Researcher: How does a binder cover exposed aromatic and aliphatic side chains while accommodating the positive charges around them? That is the problem at this site on a CRAL-TRIO domain-containing protein from Etheostoma spectabile.

The target: MQVIRPYLRVITHGGYYGEGLNAIIVFSACYLPDSSCPDYHYIMENLFLFVVSSLEMLVAEDYLIIYMNGATPRSKMPGISWLKKCYQMIDRRLRKNLKSLVIAHPTWFIRTVLAISRPFISVKFMSKIQYVHSLDELAEIVSMEQVHVPECVVQ

The starting minibinder: GDDDDKERLLRALERLKESAEDSGGSDTAKQIYSIVGPILKESKNFEEFKEGLEEIAEELEEVAEDSDENREYWETLIRLIRALLDALN

The predicted pose of the binder on its target:
């Protein structure tokens, strides 16, 4: 776990919305390691375990995930294998309480990954995915009071 | 020039459609277009398009190596994208 210490802010709790009943989980892709990073695959394996551990706390809560894709260069985009493992874990264990997966500032890569994965994504999970193209649109969905927005996304 | 590049792209995409239909019918053709379309839309020129296709092919190869599950599906997509890349060179 110490190898991932510089990247722990990739996943944060953004408070609650909907009369305090729904947790906000923020995944900020711009905080991921660059693919040129030494030991990249080892770091990403440990980050996957960290993300899993963070999300398992949500078994008893309704929650929404914000995938913050803004300001994320392609070299920091997670590979398809990594994203597939995250999807499988969420769909298998955590889908019941997931209200929505909001992908902010989508790029061609994220849209392509979804397209490749569509035959394997359950209908229920697919119905929970939506895109927003601005922080203003995101604010129409959730309370932004406690959502950490990376400085690079704001700029 | 630019007209030649556009003509080559259109011909390559038609060959891709035919290859995909031969491999798995209209469902496979629809799937490959849903992959290629976003890359084409976001690319500013042929080189960026080819780079995006190469990147997706490499990611799919990694997925296929990591899992035996649905290997034929991954390999079909890889083959079609690699054939498109060859047609663009």

Modeller: The structures and binding changes are all computed predictions, not measurements. The binder's second, third and fourth helices cover the target's Trp108, Phe109, Ile116 and Phe120. The site also holds the basic residues Arg74, Lys84, Arg111 and Arg118.

Researcher: Is the K41E candidate predicted to be the better binder here?

Modeller: Yes, predicted far better. Lys41, in helix 2, has no steady target contact, whereas Glu41 forms a salt bridge with the target's Arg111. The binder's Pro38 also settles against target Trp108 and Arg111, and its Ile35 against target Ala115. Reversing the charge probably helps seat this helix. This becomes the current lead.

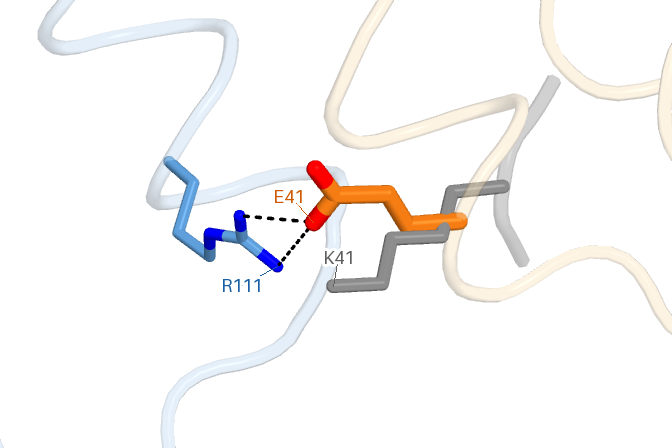
K41E beside target Arg111, with the old side chain gray, the new one orange and target residues blue. Each close-up shows one of several predicted models, with close polar atoms joined by dashes; the text follows the consensus of the predictions, so the two can differ.

Researcher: Tell me whether I35S with E42D affects binding.

Modeller: It seems to: predicted binding weakens sharply. In the current lead's helix 2, Ile35 covers target Ala115 and Ile116, while Glu42 meets target Thr107, Trp108 and Arg111. The candidate has no reliable placement, so its contacts are unknown. Serine may sacrifice hydrophobic cover, but neither swap is isolated.

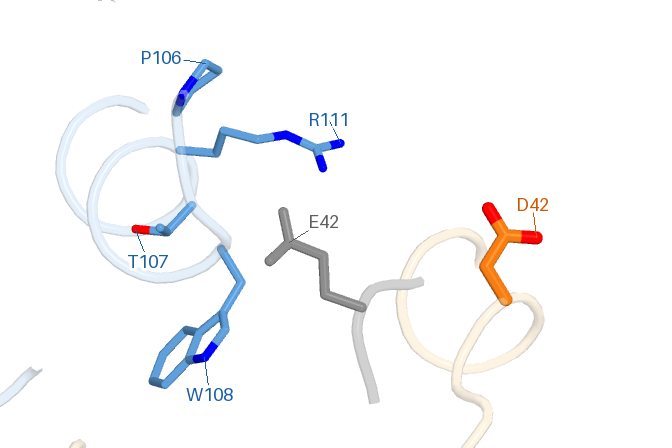
E42D, overlaid on the earlier design's pose, near target Thr107, Trp108 and Arg111.

Researcher: Is binding diminished with P38A and L60D?

Modeller: Yes, greatly diminished in the prediction, with no dependable bound arrangement. Pro38 rests on target Trp108 and Arg111 in the current lead, and Leu60, in helix 3, on target Ile116. Putting a carboxylate against isoleucine is probably costly, though the alanine could contribute.

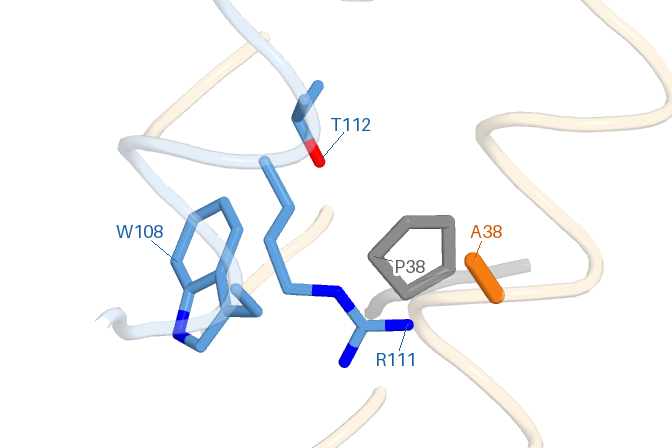
P38A, overlaid on the earlier design's pose, near target Trp108, Arg111 and Thr112.

Researcher: What's the verdict on Q31L, I35H, E55D and D66T together?

Modeller: Unfavourable, with much weaker modelled binding. Leu31 touches target Ile116 but loses glutamine's hydrogen bond to the target's Ala115 backbone. His35 keeps target Ala115 while giving up Thr112 and Ile116. Asp55 still pairs with target Arg74, but Thr66 drops the hydrogen bond to target Ser81. The binder's Glu41 salt bridge also goes, and no single swap can take the blame.

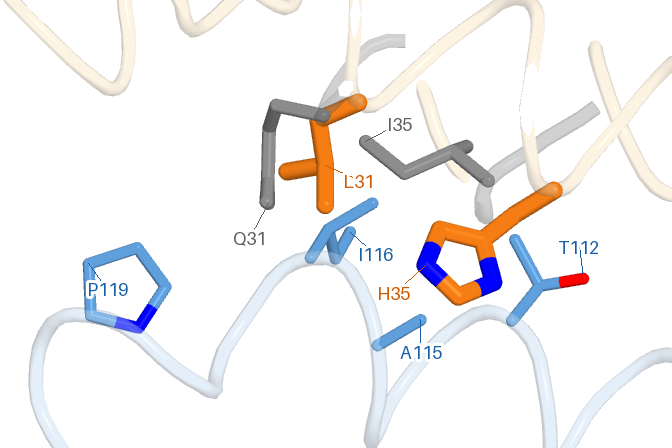
I35H and Q31L with target Thr112, Ala115, Ile116 and Pro119.

Researcher: I only have budget for candidates that improve binding. Does G52N qualify?

Modeller: It doesn't; predicted binding goes down. Gly52, in helix 3, only grazes target Trp108. Asn52 lies against that ring and hydrogen-bonds to target Arg74, so the contacts don't explain the decline.

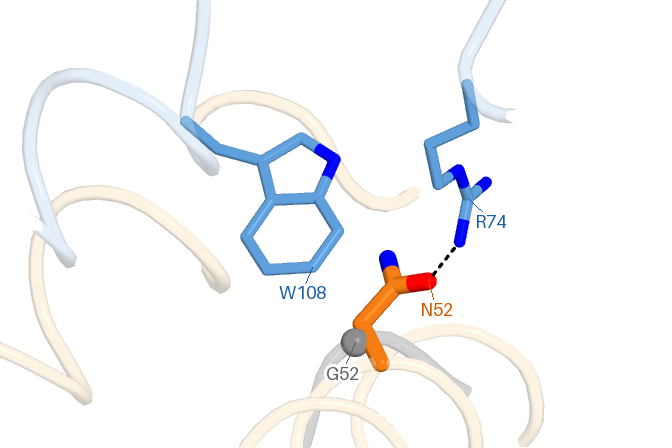
G52N with target Arg74 and Trp108.

Researcher: Does combining E42D, E55D, S67D and N70Y undermine what the current lead does well?

Modeller: No, it builds on it, with better predicted binding. In the binder's loop, Ser67 hardly reaches target Lys84, but Asp67 forms a salt bridge with it. Tyr70 adds contact with that lysine while keeping asparagine's contact with target Phe120. The shorter Asp42 retains only target Trp108, and Asp55 keeps target Arg74 and Trp108. The loop plausibly helps, but the credit can't be divided. All four swaps carry forward.

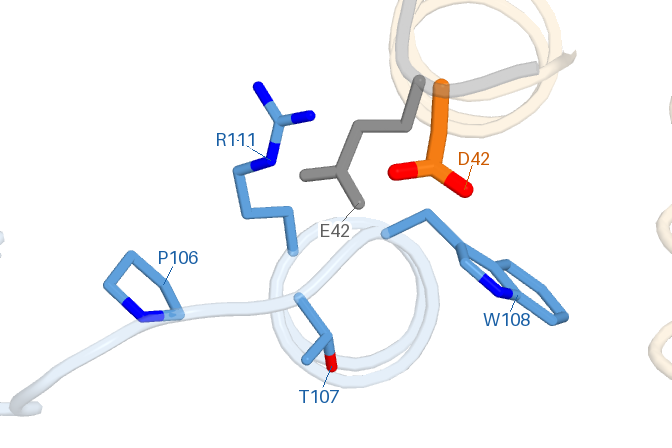
E42D with target Pro106, Thr107, Trp108 and Arg111.

Researcher: Is the candidate with Q31T and S43A predicted to bind better?

Modeller: No, predicted worse. Gln31, in helix 2, hydrogen-bonds to the target's Ala115 backbone, which the shorter threonine scarcely reaches. Binder loop position 43 has no steady contact either way. That points to the lost bond, without proving it responsible.

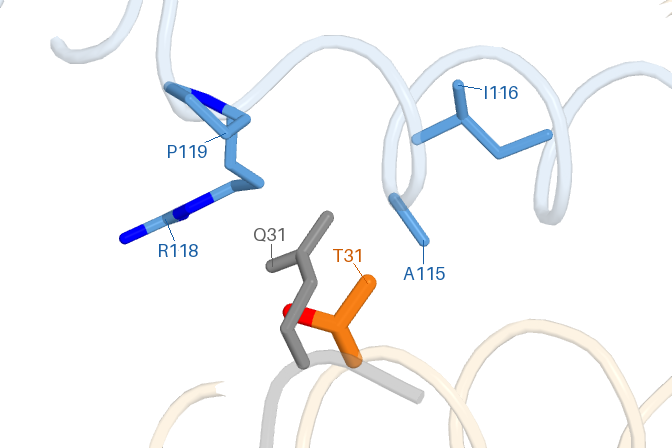
Q31T with target Ala115, Ile116, Arg118 and Pro119.

Researcher: Tell me whether I39L with V63Q changes binding.

Modeller: It seems to: computed binding weakens greatly. Leu39 meets target Trp108 as isoleucine does. In helix 3, Val63 lies against target Ser81; Gln63 hydrogen-bonds to it and touches target Ile80. However, the binder's Gln31 and Ile35 both lose their contacts with target Ala115, suggesting that the pair disturbs the wider fit.

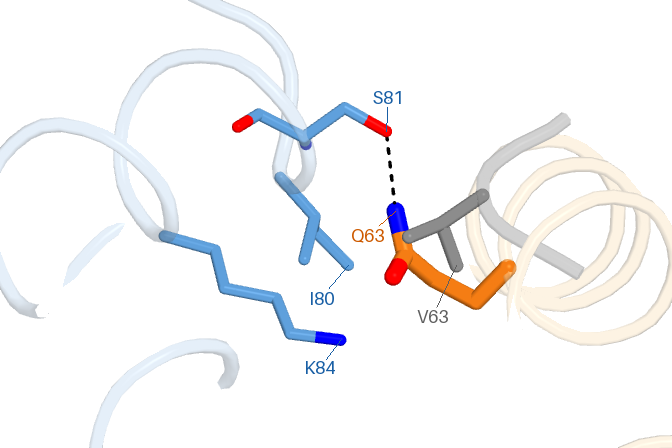
V63Q with target Ile80, Ser81 and Lys84.

Researcher: Is binding diminished with V63T alone?

Modeller: Yes, predicted binding is diminished. Threonine replaces one valine methyl with a hydroxyl, and its contact shifts from target Ser81 to Ile80. The binder's Gln31 loses its hydrogen bond, and its Trp74 leaves target Lys84. New hydrogen bonds elsewhere apparently don't compensate in this design.

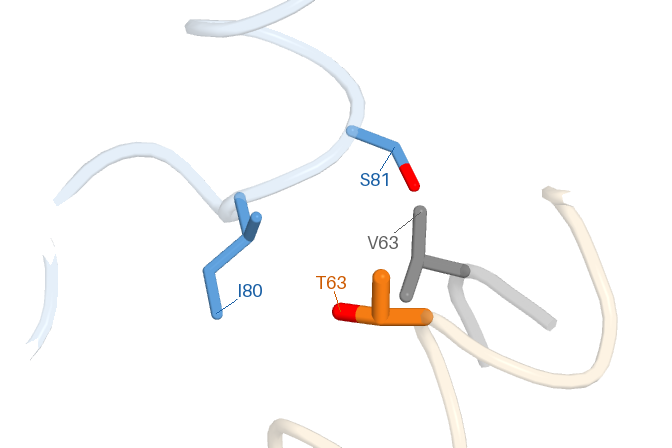
V63T with target Ile80 and Ser81.

Researcher: What's the verdict on E59W?

Modeller: Unfavourable, with far weaker binding expected. Glu59, in helix 3, pairs with target Arg74 and hydrogen-bonds to the target's Ile80 backbone. Tryptophan keeps the packing against target Ile80 and Phe109 and adds Val113, but loses both polar links. Extra hydrophobic surface seems a poor substitute for that carboxylate.

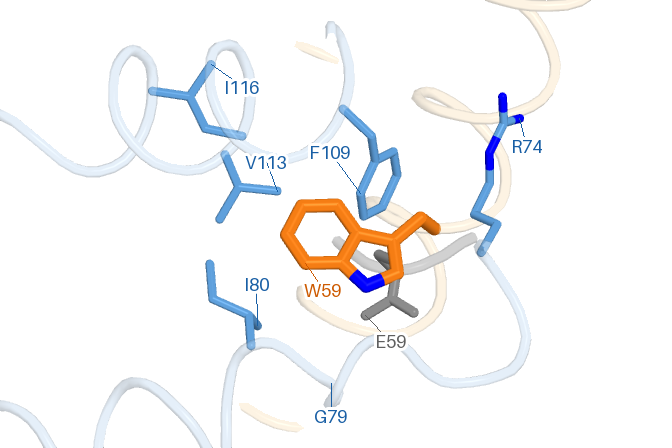
E59W with target Arg74, Ile80, Phe109 and Val113.

Researcher: Does Q31L alone qualify for my budget?

Modeller: It doesn't; modelled binding drops steeply. Leucine's side chain cannot hydrogen-bond to the target's Ala115 backbone and finds no steady contact instead. The binder's Ile35, Ile56 and Leu60 each lose a contact too. Glutamine's amide may therefore help hold the interface in register.

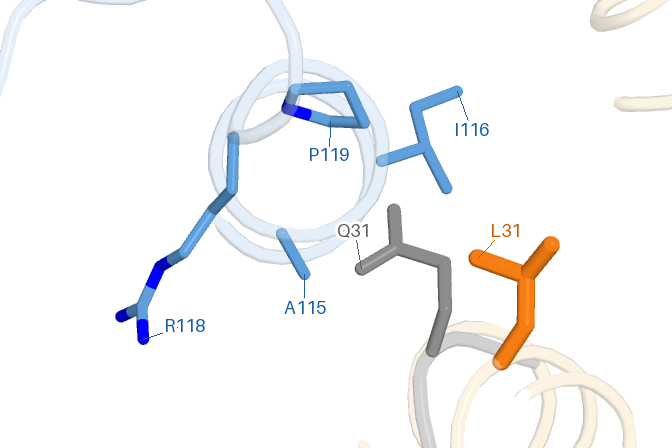
Q31L with target Ala115, Ile116, Arg118 and Pro119.

Researcher: Do S34E and P38I undermine the current lead?

Modeller: No, they are predicted to improve on it. Ser34 only brushes target Ala115, whereas Glu34 rests against it and forms a salt bridge with target Arg118. Ile38 keeps proline's contact with target Arg111 and adds Trp108. Charge pairing and hydrophobic cover may both contribute, and these two helix 2 swaps carry forward.

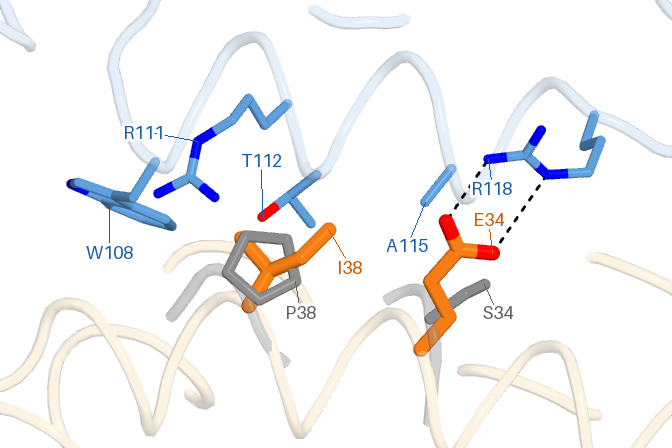
P38I and S34E with target Trp108, Arg111, Ala115 and Arg118.

Researcher: Is W74Y predicted to give the better binder?

Modeller: No, predicted comparable. Trp74, in helix 4, spans target Lys84, Ile116 and Phe120, while tyrosine touches only Phe120. An aromatic ring there may be enough, but the current lead keeps tryptophan.

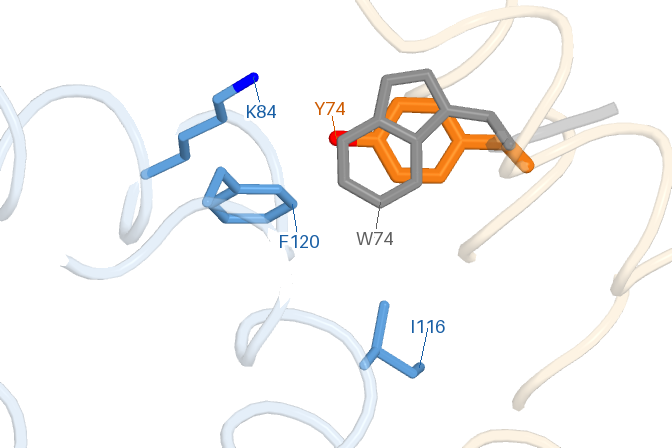
W74Y with target Lys84, Ile116 and Phe120.

Researcher: Tell me whether V63T with D66I affects binding.

Modeller: It doesn't appear to in the prediction, so neither is kept. Thr63 retains target Ile80 but loses Ser81, which binder position 66 only skims before and after. The binder's Glu69 gains links to target Lys84 and Gln88. These might offset threonine's earlier cost, but the current lead has changed too, so Ile66 can't be credited.

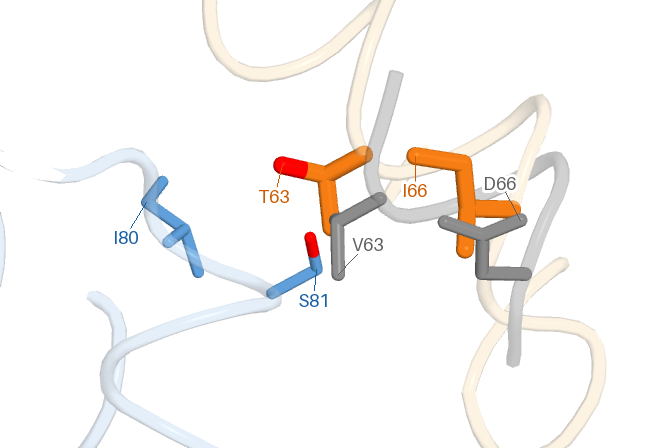
V63T and D66I with target Ile80 and Ser81.

Researcher: Is binding diminished with D67R?

Modeller: No, predicted binding is about the same. Arg67 loses aspartate's salt bridge to target Lys84, but the binder's neighbouring Asp68 takes it over. The loop seems to have acids to spare. The current lead stands.

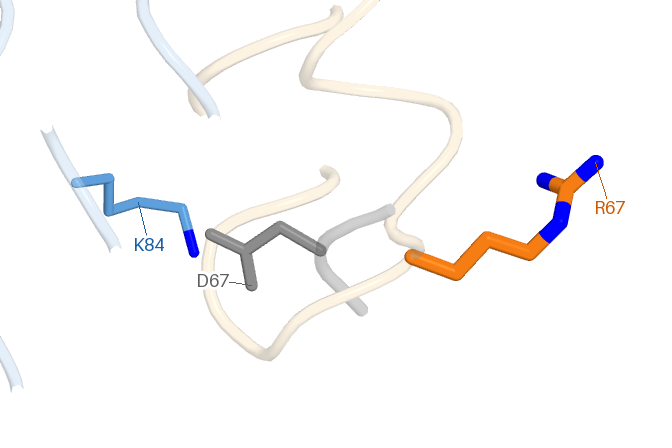
D67R with target Lys84.

Researcher: Which design comes out best overall?

Modeller: The one carrying S34E, P38I, K41E, E42D, E55D, S67D and N70Y, predicted to bind far better than the start, with a confidently modelled interface.

Its sequence: GDDDDKERLLRALERLKESAEDSGGSDTAKQIYEIVGIILEDSKNFEEFKEGLEDIAEELEEVAEDDDEYREYWETLIRLIRALLDALN

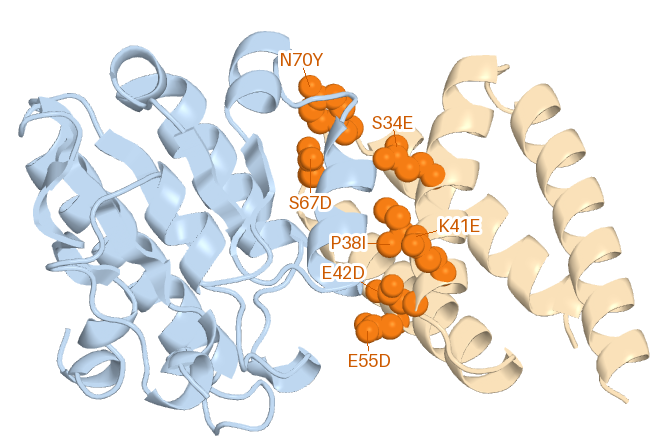
The final complex, with the target pale blue, the binder pale orange and side chains that differ from the start as orange spheres.

Researcher: What does this target want from a binder?

Modeller: The predictions favour a hydrophobic centre bordered by acids. Binder isoleucines at 38, 39 and 56 cover target Trp108, Ile35 and Leu60 cover target Ile116, and aromatics at 70, 73 and 74 meet target Pro119 or Phe120. Around them, the binder's Glu34 pairs with target Arg118, Asp55 and Glu59 with target Arg74, and a loop acid with target Lys84. Glutamate is strongly favoured over lysine at binder position 41, although its salt bridge is not among the final contacts.

They also favour keeping the binder's Gln31 and Glu59, which hydrogen-bond to the target's backbone, along with Gly52 and, less firmly, Val63. Avoid trading those two polar anchors for hydrophobic side chains. Polar replacements at binder positions 35 and 60 look risky too, though that evidence comes only from combined swaps.